# Changing a minibinder against a Bacillales transposase

The target is a transposase from Bacillales, or possibly one domain of it: MEFIKKGRKRILSFEQKCTIVKEVLEENRPKTDIATEHQIHVNSITNWIRIYKEKGVEGLRPFVKTPKVPRDQLRDELKRLQEIEKKYNEQLTEIEILKKFQAFLKEKENKRHTKR

The starting binder: SKQAEKKIAKLLDAIADARQEFIQIVKDVDEVNENDLDNEELYNIIQTLKKIAKKIDKLQKKLEKVIAAQ

Backbone model:
């Protein structure tokens, strides 16, 4: 499953890192091209290749440079952000209504000018 | 003023776009099991969502200032 959407190019999954390493080592793709495509530093790719050669695929699993924040803390933060998402859904509808109302007022104003 | 109306419309569009991006990322996380995300991935997603929320707050404050100046 591709979790990371097009346009969020700084978040790379374990599977994407494995794919990038294979592209360099098996397909001889230039690291600079891959770095540009994913908007990451070439040094990241170099480090992943070094880790792969030393530890295999298992070296690329989540432990690499994982922040020292406990998983429970991350879960709590995600829950708070999910509450904010619910608020944004309500507000997005409000913005759409305001835009439609503004368009209605402008159309009404234009009709007065046209009937002249 | 017409310049203020254009600025308000642009700010509303920017706010809507940023909120939609936030909503889409949360939906993507909900579609996967949280336990299938590694810690690095979850941390980065959280930091991205926080950055978008800060952007939204800044845009809302700009909107409030433009409206108050009318």
């Amino acid at each position: 499953m591709e979790f990371i959407k097009k346009g969020r190019k700084r978040i790379l999954s374990f599977e994407q890192k494995c794919t990038i390493v294979k592209e360099v080592l098996e397909e001889n793709r230039p690291k600079t091209d891959i770095a540009t495509e994913h908007q990451i530093h070439v040094n990241s790719i170099t480090n992943w290749i070094r880790i792969y050669k030393e530890k295999g695929v298992e070296g690329l699993r989540p432990f690499v440079k994982t922040p020292k924040v406990p998983r429970d803390q991350l879960r709590d933060e995600l829950k708070r952000l999910q509450e904010i998402e619910k608020k944004y859904n309500e507000q997005l509808t409000e913005i759409e209504i305001l835009k439609k109302f503004q368009a209605f007022l402008k159309e009404k104003e234009n009709k007065r000018h046209t009937k002249r | 003023s017409k310049q203020a109306e254009k600025k308000i419309a642009k700010l509303l569009d920017a706010i809507a776009d940023a909120r939609q991006e936030f909503i889409q990322i949360v939906k993507d996380v909900d579609e996967v099991n949280e336990n299938d995300l590694d810690n690095e991935e979850l941390y980065n997603i959280i930091q991205t969502l926080k950055k978008i929320a800060k952007k939204i707050d800044k845009l809302q404050k700009k909107l409030e200032k433009v409206i108050a100046a009318q």

All structures and effects here were computed, with every verdict coming from a prediction and none from an experiment.

## The binder's first helix

The first candidate carried R19→Q. The binder's R19 had lain against target Y88, Q91 and I95, with a hydrogen bond to Q91. The predicted effect was positive, and this became the parent sequence. Q19 kept Y88 and the hydrogen bond and traded I95 for L92, suggesting that a shorter, uncharged side chain suited this largely hydrophobic patch.

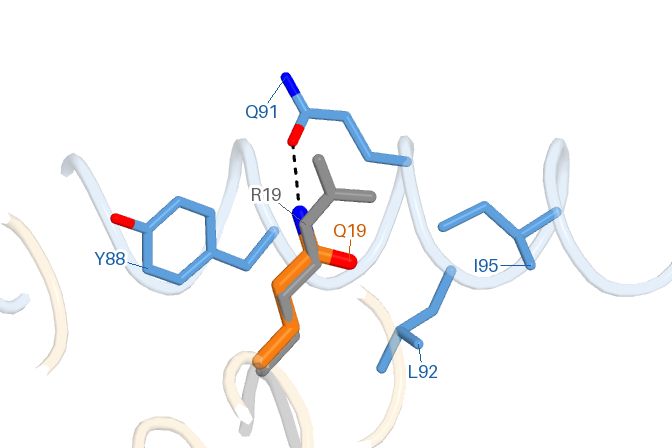
R19→Q near target Y88, Q91, L92 and I95, with the old side chain gray, the new one orange and target residues blue. These views use one predicted model apiece and draw its polar contacts as dashes; only those that persist from model to model count as bonds in the text.

Next came V32→I, at a position with no lasting hold on the target. Computed binding stayed level, and the parent was kept. Isoleucine found no steady partner either.

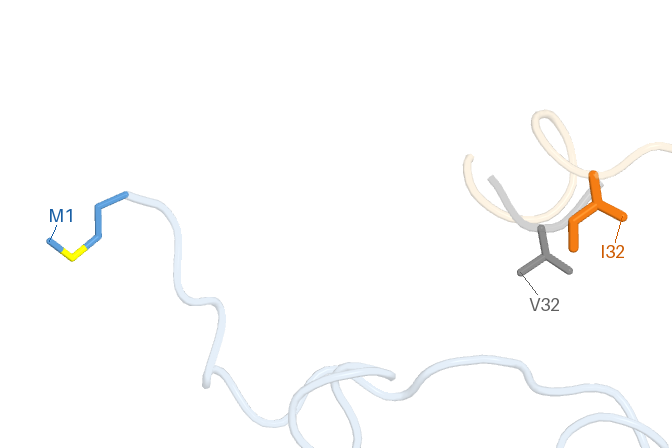
V32→I, shown with target M1.

## Both helices and the connecting loop

One candidate combined D30→K, E40→S, I56→T and A69→S. D30 had hydrogen-bonded to target Q82 beside the like-charged E85, E40 had touched P62 and V64, I56 had met Y88, and A69 had no steady partner. Predicted binding was similar, so the parent stayed. K30 formed a salt bridge with E85 and T56 still met Y88, but S40 only grazed T66. Gains and losses may have cancelled.

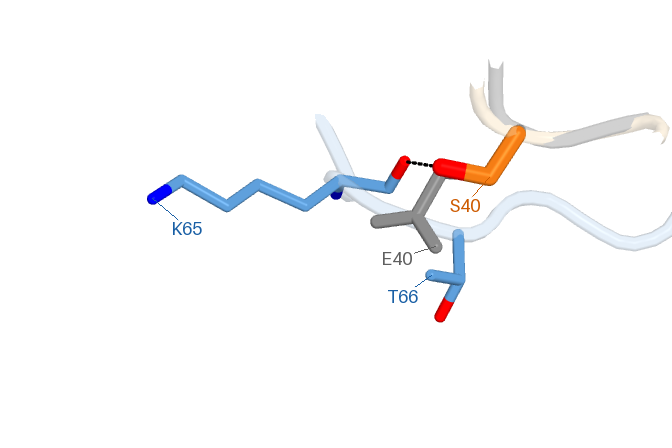
E40→S near target K65 and T66, with the old binder overlaid on the new pose.

Q24→G removed a side chain that had no regular target contact. The predicted effect was neutral, and the change was dropped. Glycine likewise engaged nothing.

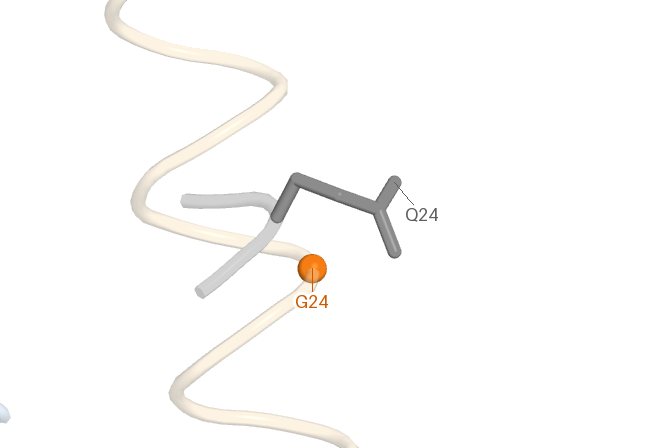
Q24→G, with no target residue near enough to draw.

Q19→W, E41→Y, Y43→W and Q60→Y were tried together. Q19 and Q60 had hydrogen-bonded to target Q91, Y43 had rested on P67, V69 and L74, and E41 had been unengaged. Computed binding fell sharply. The complex could not be modelled reliably, so crowding by the aromatic rings was only a possible cause.

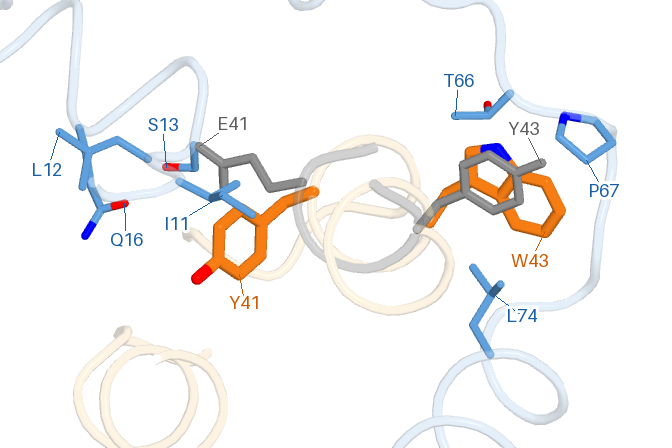
Y43→W and E41→Y, with target I11, L12, S13, Q16, T66, P67 and L74.

Another candidate carried L12→F, L37→Y, Y43→V and I46→V. L12 had touched target I95, L37's backbone had bonded to R71, and Y43 and I46 had shared L74. It was expected to be a weaker binder. The pose moved, and although F12 and Y37 kept their partners, V43 lost P67 and V46 exchanged L74 for L78. The valines may have filled this surface less well.

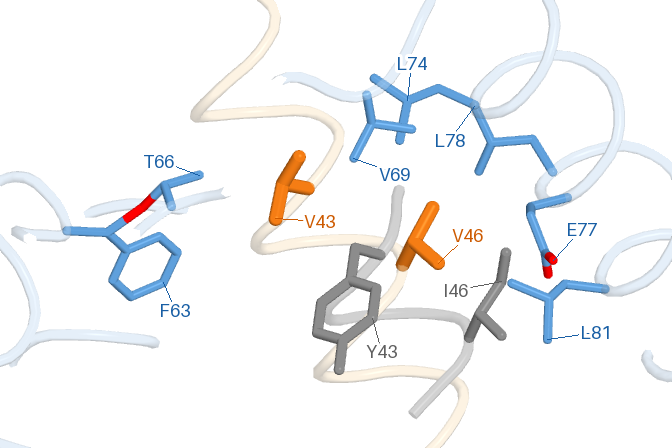
I46→V and Y43→V among target F63, T66, V69, L74, E77, L78 and L81.

A16→L, F22→Y, L42→V and A53→L followed. A16 had contacted target I95, F22 had nestled among L81, I84, E85 and Y88, L42 had met R71 and L74, and A53 had skimmed Y88. The predicted effect was strongly negative. Y22 bonded to L81's backbone and L53 reached I84, but V42 lost R71 and binder Q60 lost Q91. Added bulk probably caused the accompanying shift in pose.

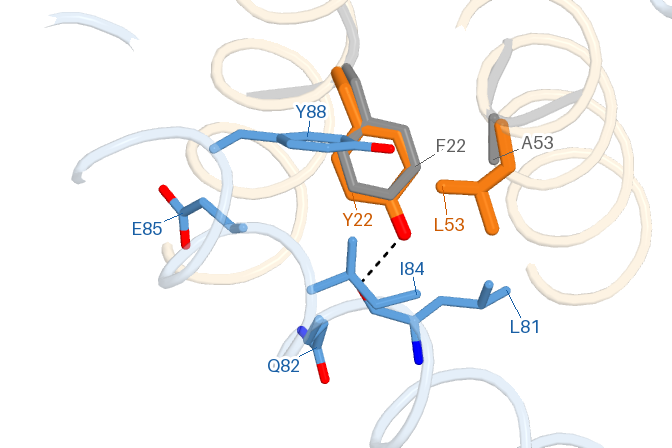
F22→Y and A53→L near target L81, Q82, I84, E85 and Y88, with the old binder overlaid on the new pose.

E40→G took away the side chain lying on target P62 and V64. Computed binding held steady, as did the parent. The pose shifted and G40 merely brushed V64 and T66, so the glutamate seemed dispensable.

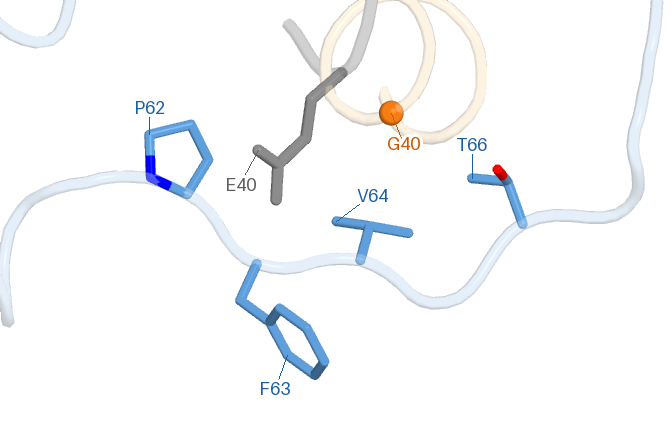
E40→G beside target P62, F63, V64 and T66.

## The target's N-terminal stretch, loops and long helix

I25→K replaced a residue without a steady target partner. The candidate was expected to bind about as well and was set aside. K25 made only glancing contact with target I11.

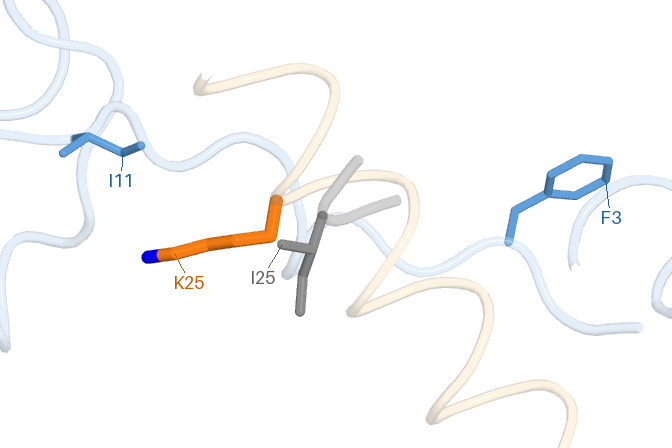
I25→K near target F3 and I11.

The next candidate joined I25→T, V32→I, N39→D and E40→S. I25 and V32 had been unengaged, N39 had hydrogen-bonded to target R71 and touched L74, and E40 had met P62 and V64. Computed binding went up, and all four changes entered the parent sequence. D39 formed a salt bridge with R71, as did binder E31 with R10, while T25, I32 and S40 touched only lightly. Charge pairing was a plausible reason, though no candidate isolated it.

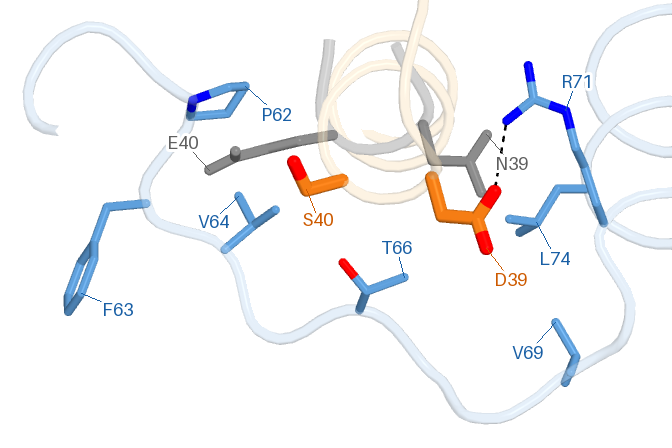
N39→D and E40→S with target P62, F63, V64, T66, V69, R71 and L74.

D28→R, E41→L, Y43→F and I46→K came next. In the new parent, D28 had paired with target R8 and R10, E41 had bonded to F14's backbone, Y43 had lain along V64 to P67, and I46 had met L74, E77, L78 and L81. Predicted binding dropped steeply. R28 paired with E58 instead, near the like-charged R61, and L41 left F14. K46 bridged to E77 but lost L78 and L81. The new salt bridges apparently could not replace the old anchors.

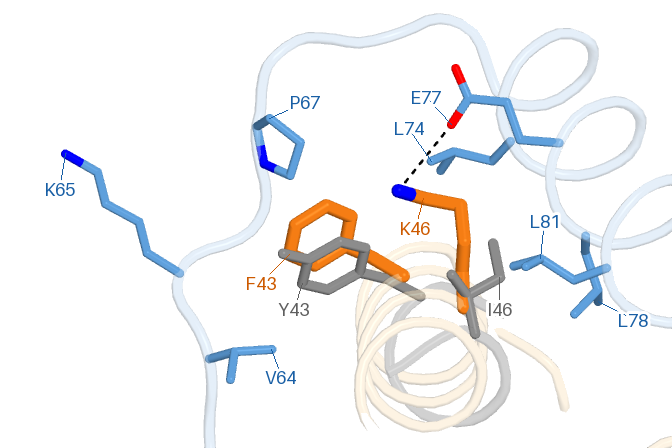
I46→K and Y43→F with target V64, K65, P67, L74, E77, L78 and L81.

A9→Q, I23→E, D38→Q and K50→R were combined. A9 had grazed target Q102, I23 had covered E85, Y88 and N89, and D38 and K50 had paired with R61 and E77, respectively. The predicted effect was negative. E23 lost Y88 and N89 and faced E85's negative charge, Q38 made only a hydrogen bond to R61, and R50 kept E77 but approached R80. Repulsion and lost packing probably contributed.

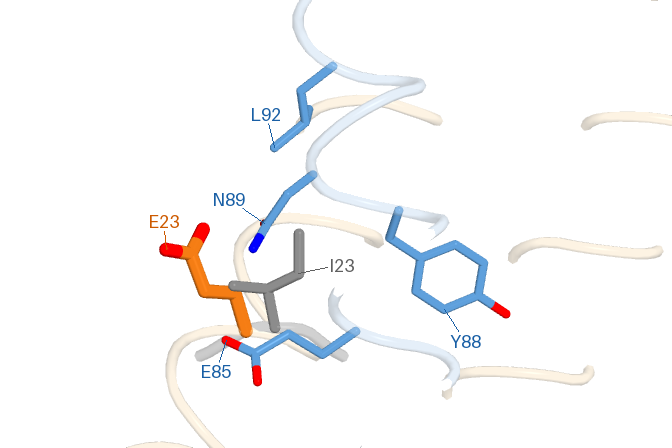
I23→E beside target E85, Y88, N89 and L92.

Then came D28→Q, D30→L, S40→N and I56→M. D28 had held target R8 and R10, D30 had bonded to Q82, S40 had skimmed the P62 loop, and I56 had touched Y88. A much weaker binder was predicted. L30 still met Q82, M56 kept Y88 and N40 bonded to T66, but Q28 had no steady partner and binder E31 lost R10. This again suggested that the arginines favored acidic partners.

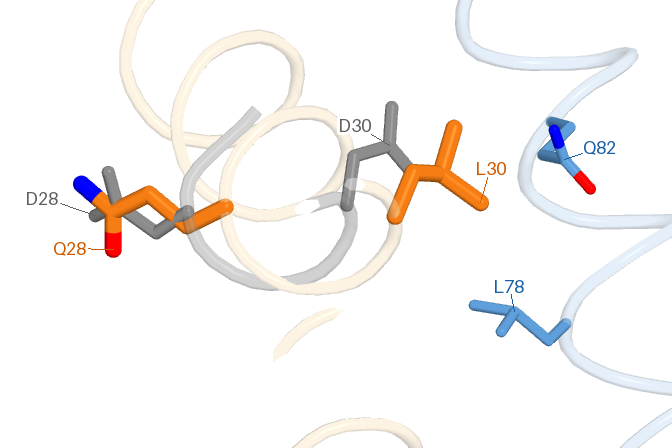
D28→Q and D30→L with target L78 and Q82, the old binder overlaid on the new pose.

K2→H, I32→S, N44→Y and I46→F formed another candidate. K2 had brushed target E109, I32 had brushed I11, S13 and Q16, N44 had met P62, and I46 had sat among L74, E77, L78 and L81. Computed binding went far down. Y44 added V64, but F46 lost L74 and L78, and binder K50's bridge to E77 broke. The ring may have fitted poorly at position 46.

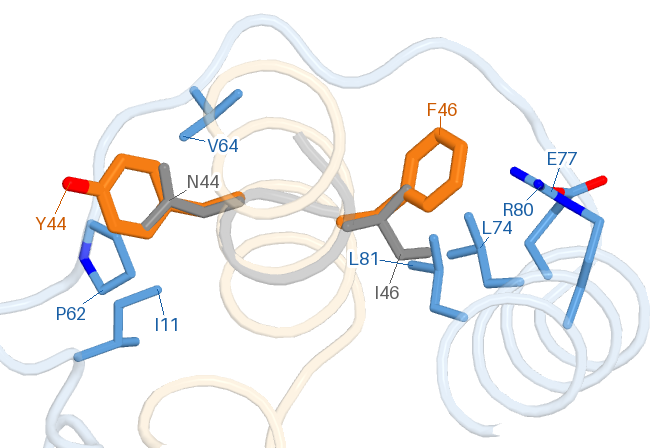
I46→F and N44→Y with target I11, P62, V64, L74, E77, R80 and L81.

Q24→G, D36→N, S40→G and N44→L were made together. Q24 had come to rest on target R8, D36 had sat near the like-charged E15, S40 had grazed the P62 loop, and N44 had touched P62. This candidate was expected to be a stronger binder and became the parent sequence. G24's backbone bonded to R8, L44 covered P62 and V64, and binder D28 and I32 settled against I11. Closer packing and N36's removal of a repulsion may both have helped.

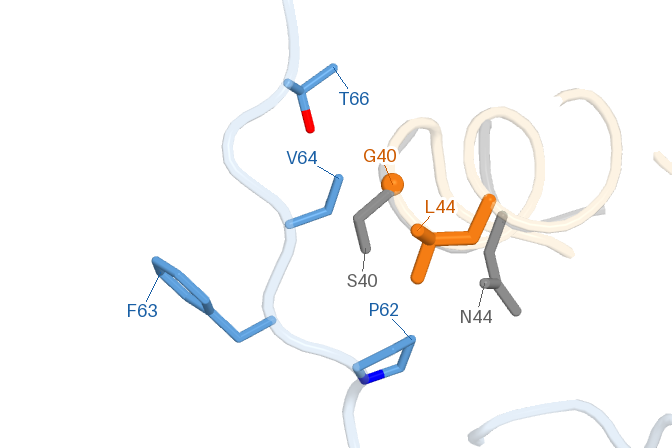
N44→L and S40→G beside target P62, F63, V64 and T66.

I32→V, E34→A, D38→R and A53→D followed. I32 had lain on target I11, L12 and S13, E34 had paired with R75 and touched L78, D38 had paired with R61, and A53 had skimmed Y88. The predicted effect was heavily negative. D53 bonded to Y88, but V32 kept only S13, A34 kept only its backbone bond to R71, and R38 faced R61's positive charge. The lost salt bridges were likely costly.

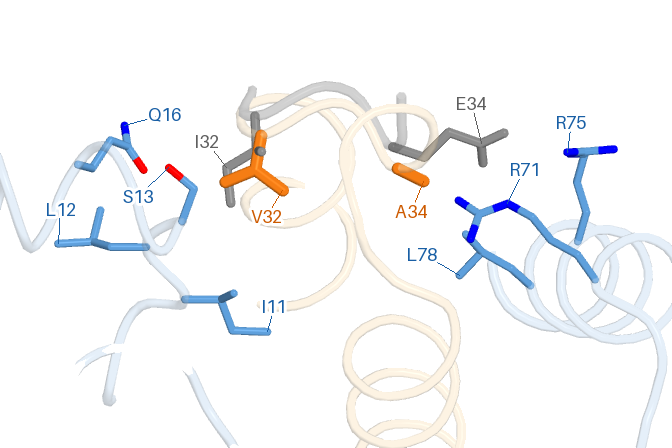
I32→V and E34→A with target I11, L12, S13, Q16, R71, R75 and L78.

Q20→E, G24→Q, I32→V and D39→N made up a further candidate. Q20 had touched target F3, I4, K5 and L92, G24 had bonded to R8, I32 had covered I11 to S13, and D39 had paired with R71. Computed binding declined sharply. E20 retained only L92, Q24 lost the backbone bond, V32 touched loosely, and N39 made only a hydrogen bond in place of the salt bridge. The grip on the target's N-terminal stretch seemed to have slackened.

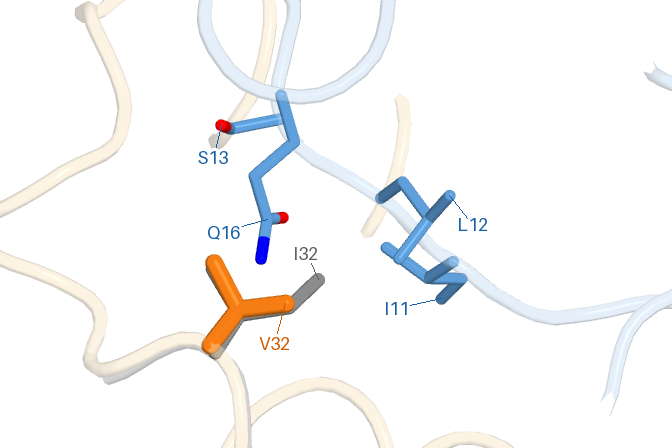
I32→V near target I11, L12, S13 and Q16.

## The patch around target Y88

Q19→L replaced the glutamine that had touched target Y88 and L92 and hydrogen-bonded to Q91. Predicted binding was essentially unchanged, and the parent stayed. L19 lay against the same residues without the bond, so size and packing probably mattered more here than polarity.

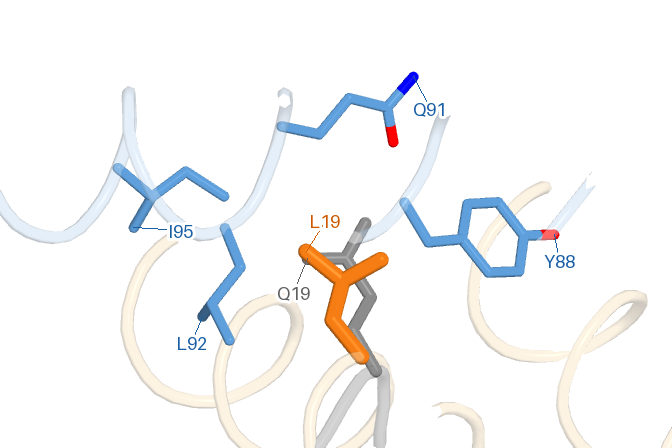
Q19→L among target Y88, Q91, L92 and I95.

## What the predictions favor

The best design carried R19→Q, Q24→G, I25→T, V32→I, D36→N, N39→D, E40→G and N44→L. It had a confidently modelled interface and was expected to be a much stronger binder than the start.

Its sequence: SKQAEKKIAKLLDAIADAQQEFIGTVKDVDEINENNLDDGELYLIIQTLKKIAKKIDKLQKKLEKVIAAQ

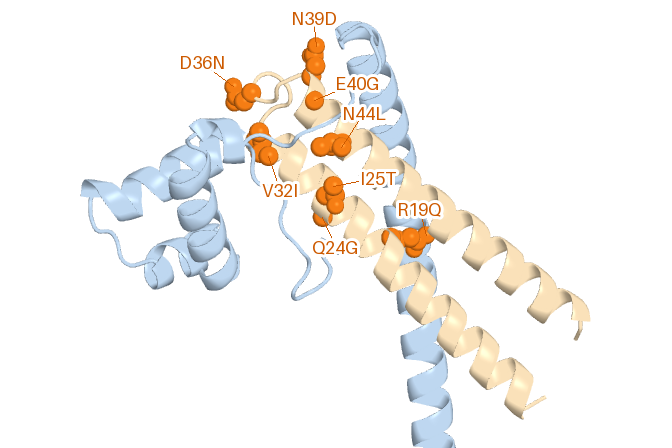
The final complex, with the target pale blue, the binder pale orange and side chains that differ from the start as orange spheres.

Along the target's long helix, from L74 to I95, the predictions favored well-fitted hydrophobic side chains: binder F22, I23, L42, I46 and L49, with glutamine or leucine at 19. The target's arginines favored acidic partners: binder D28 and E31 for R8 and R10, E34 for R75, D38 for R61, and D39 for R71. In the best design, binder Q20, G24 and I32 fitted against the target's N-terminal stretch, and L44 covered P62 and V64. Position 40 needed no side chain.

The predictions disfavored candidates that neutralized or reversed those acids, placed an acid at 23 beside target E85, replaced I46, or added several bulky residues at once. These warnings came from grouped changes, so each position's share remained uncertain.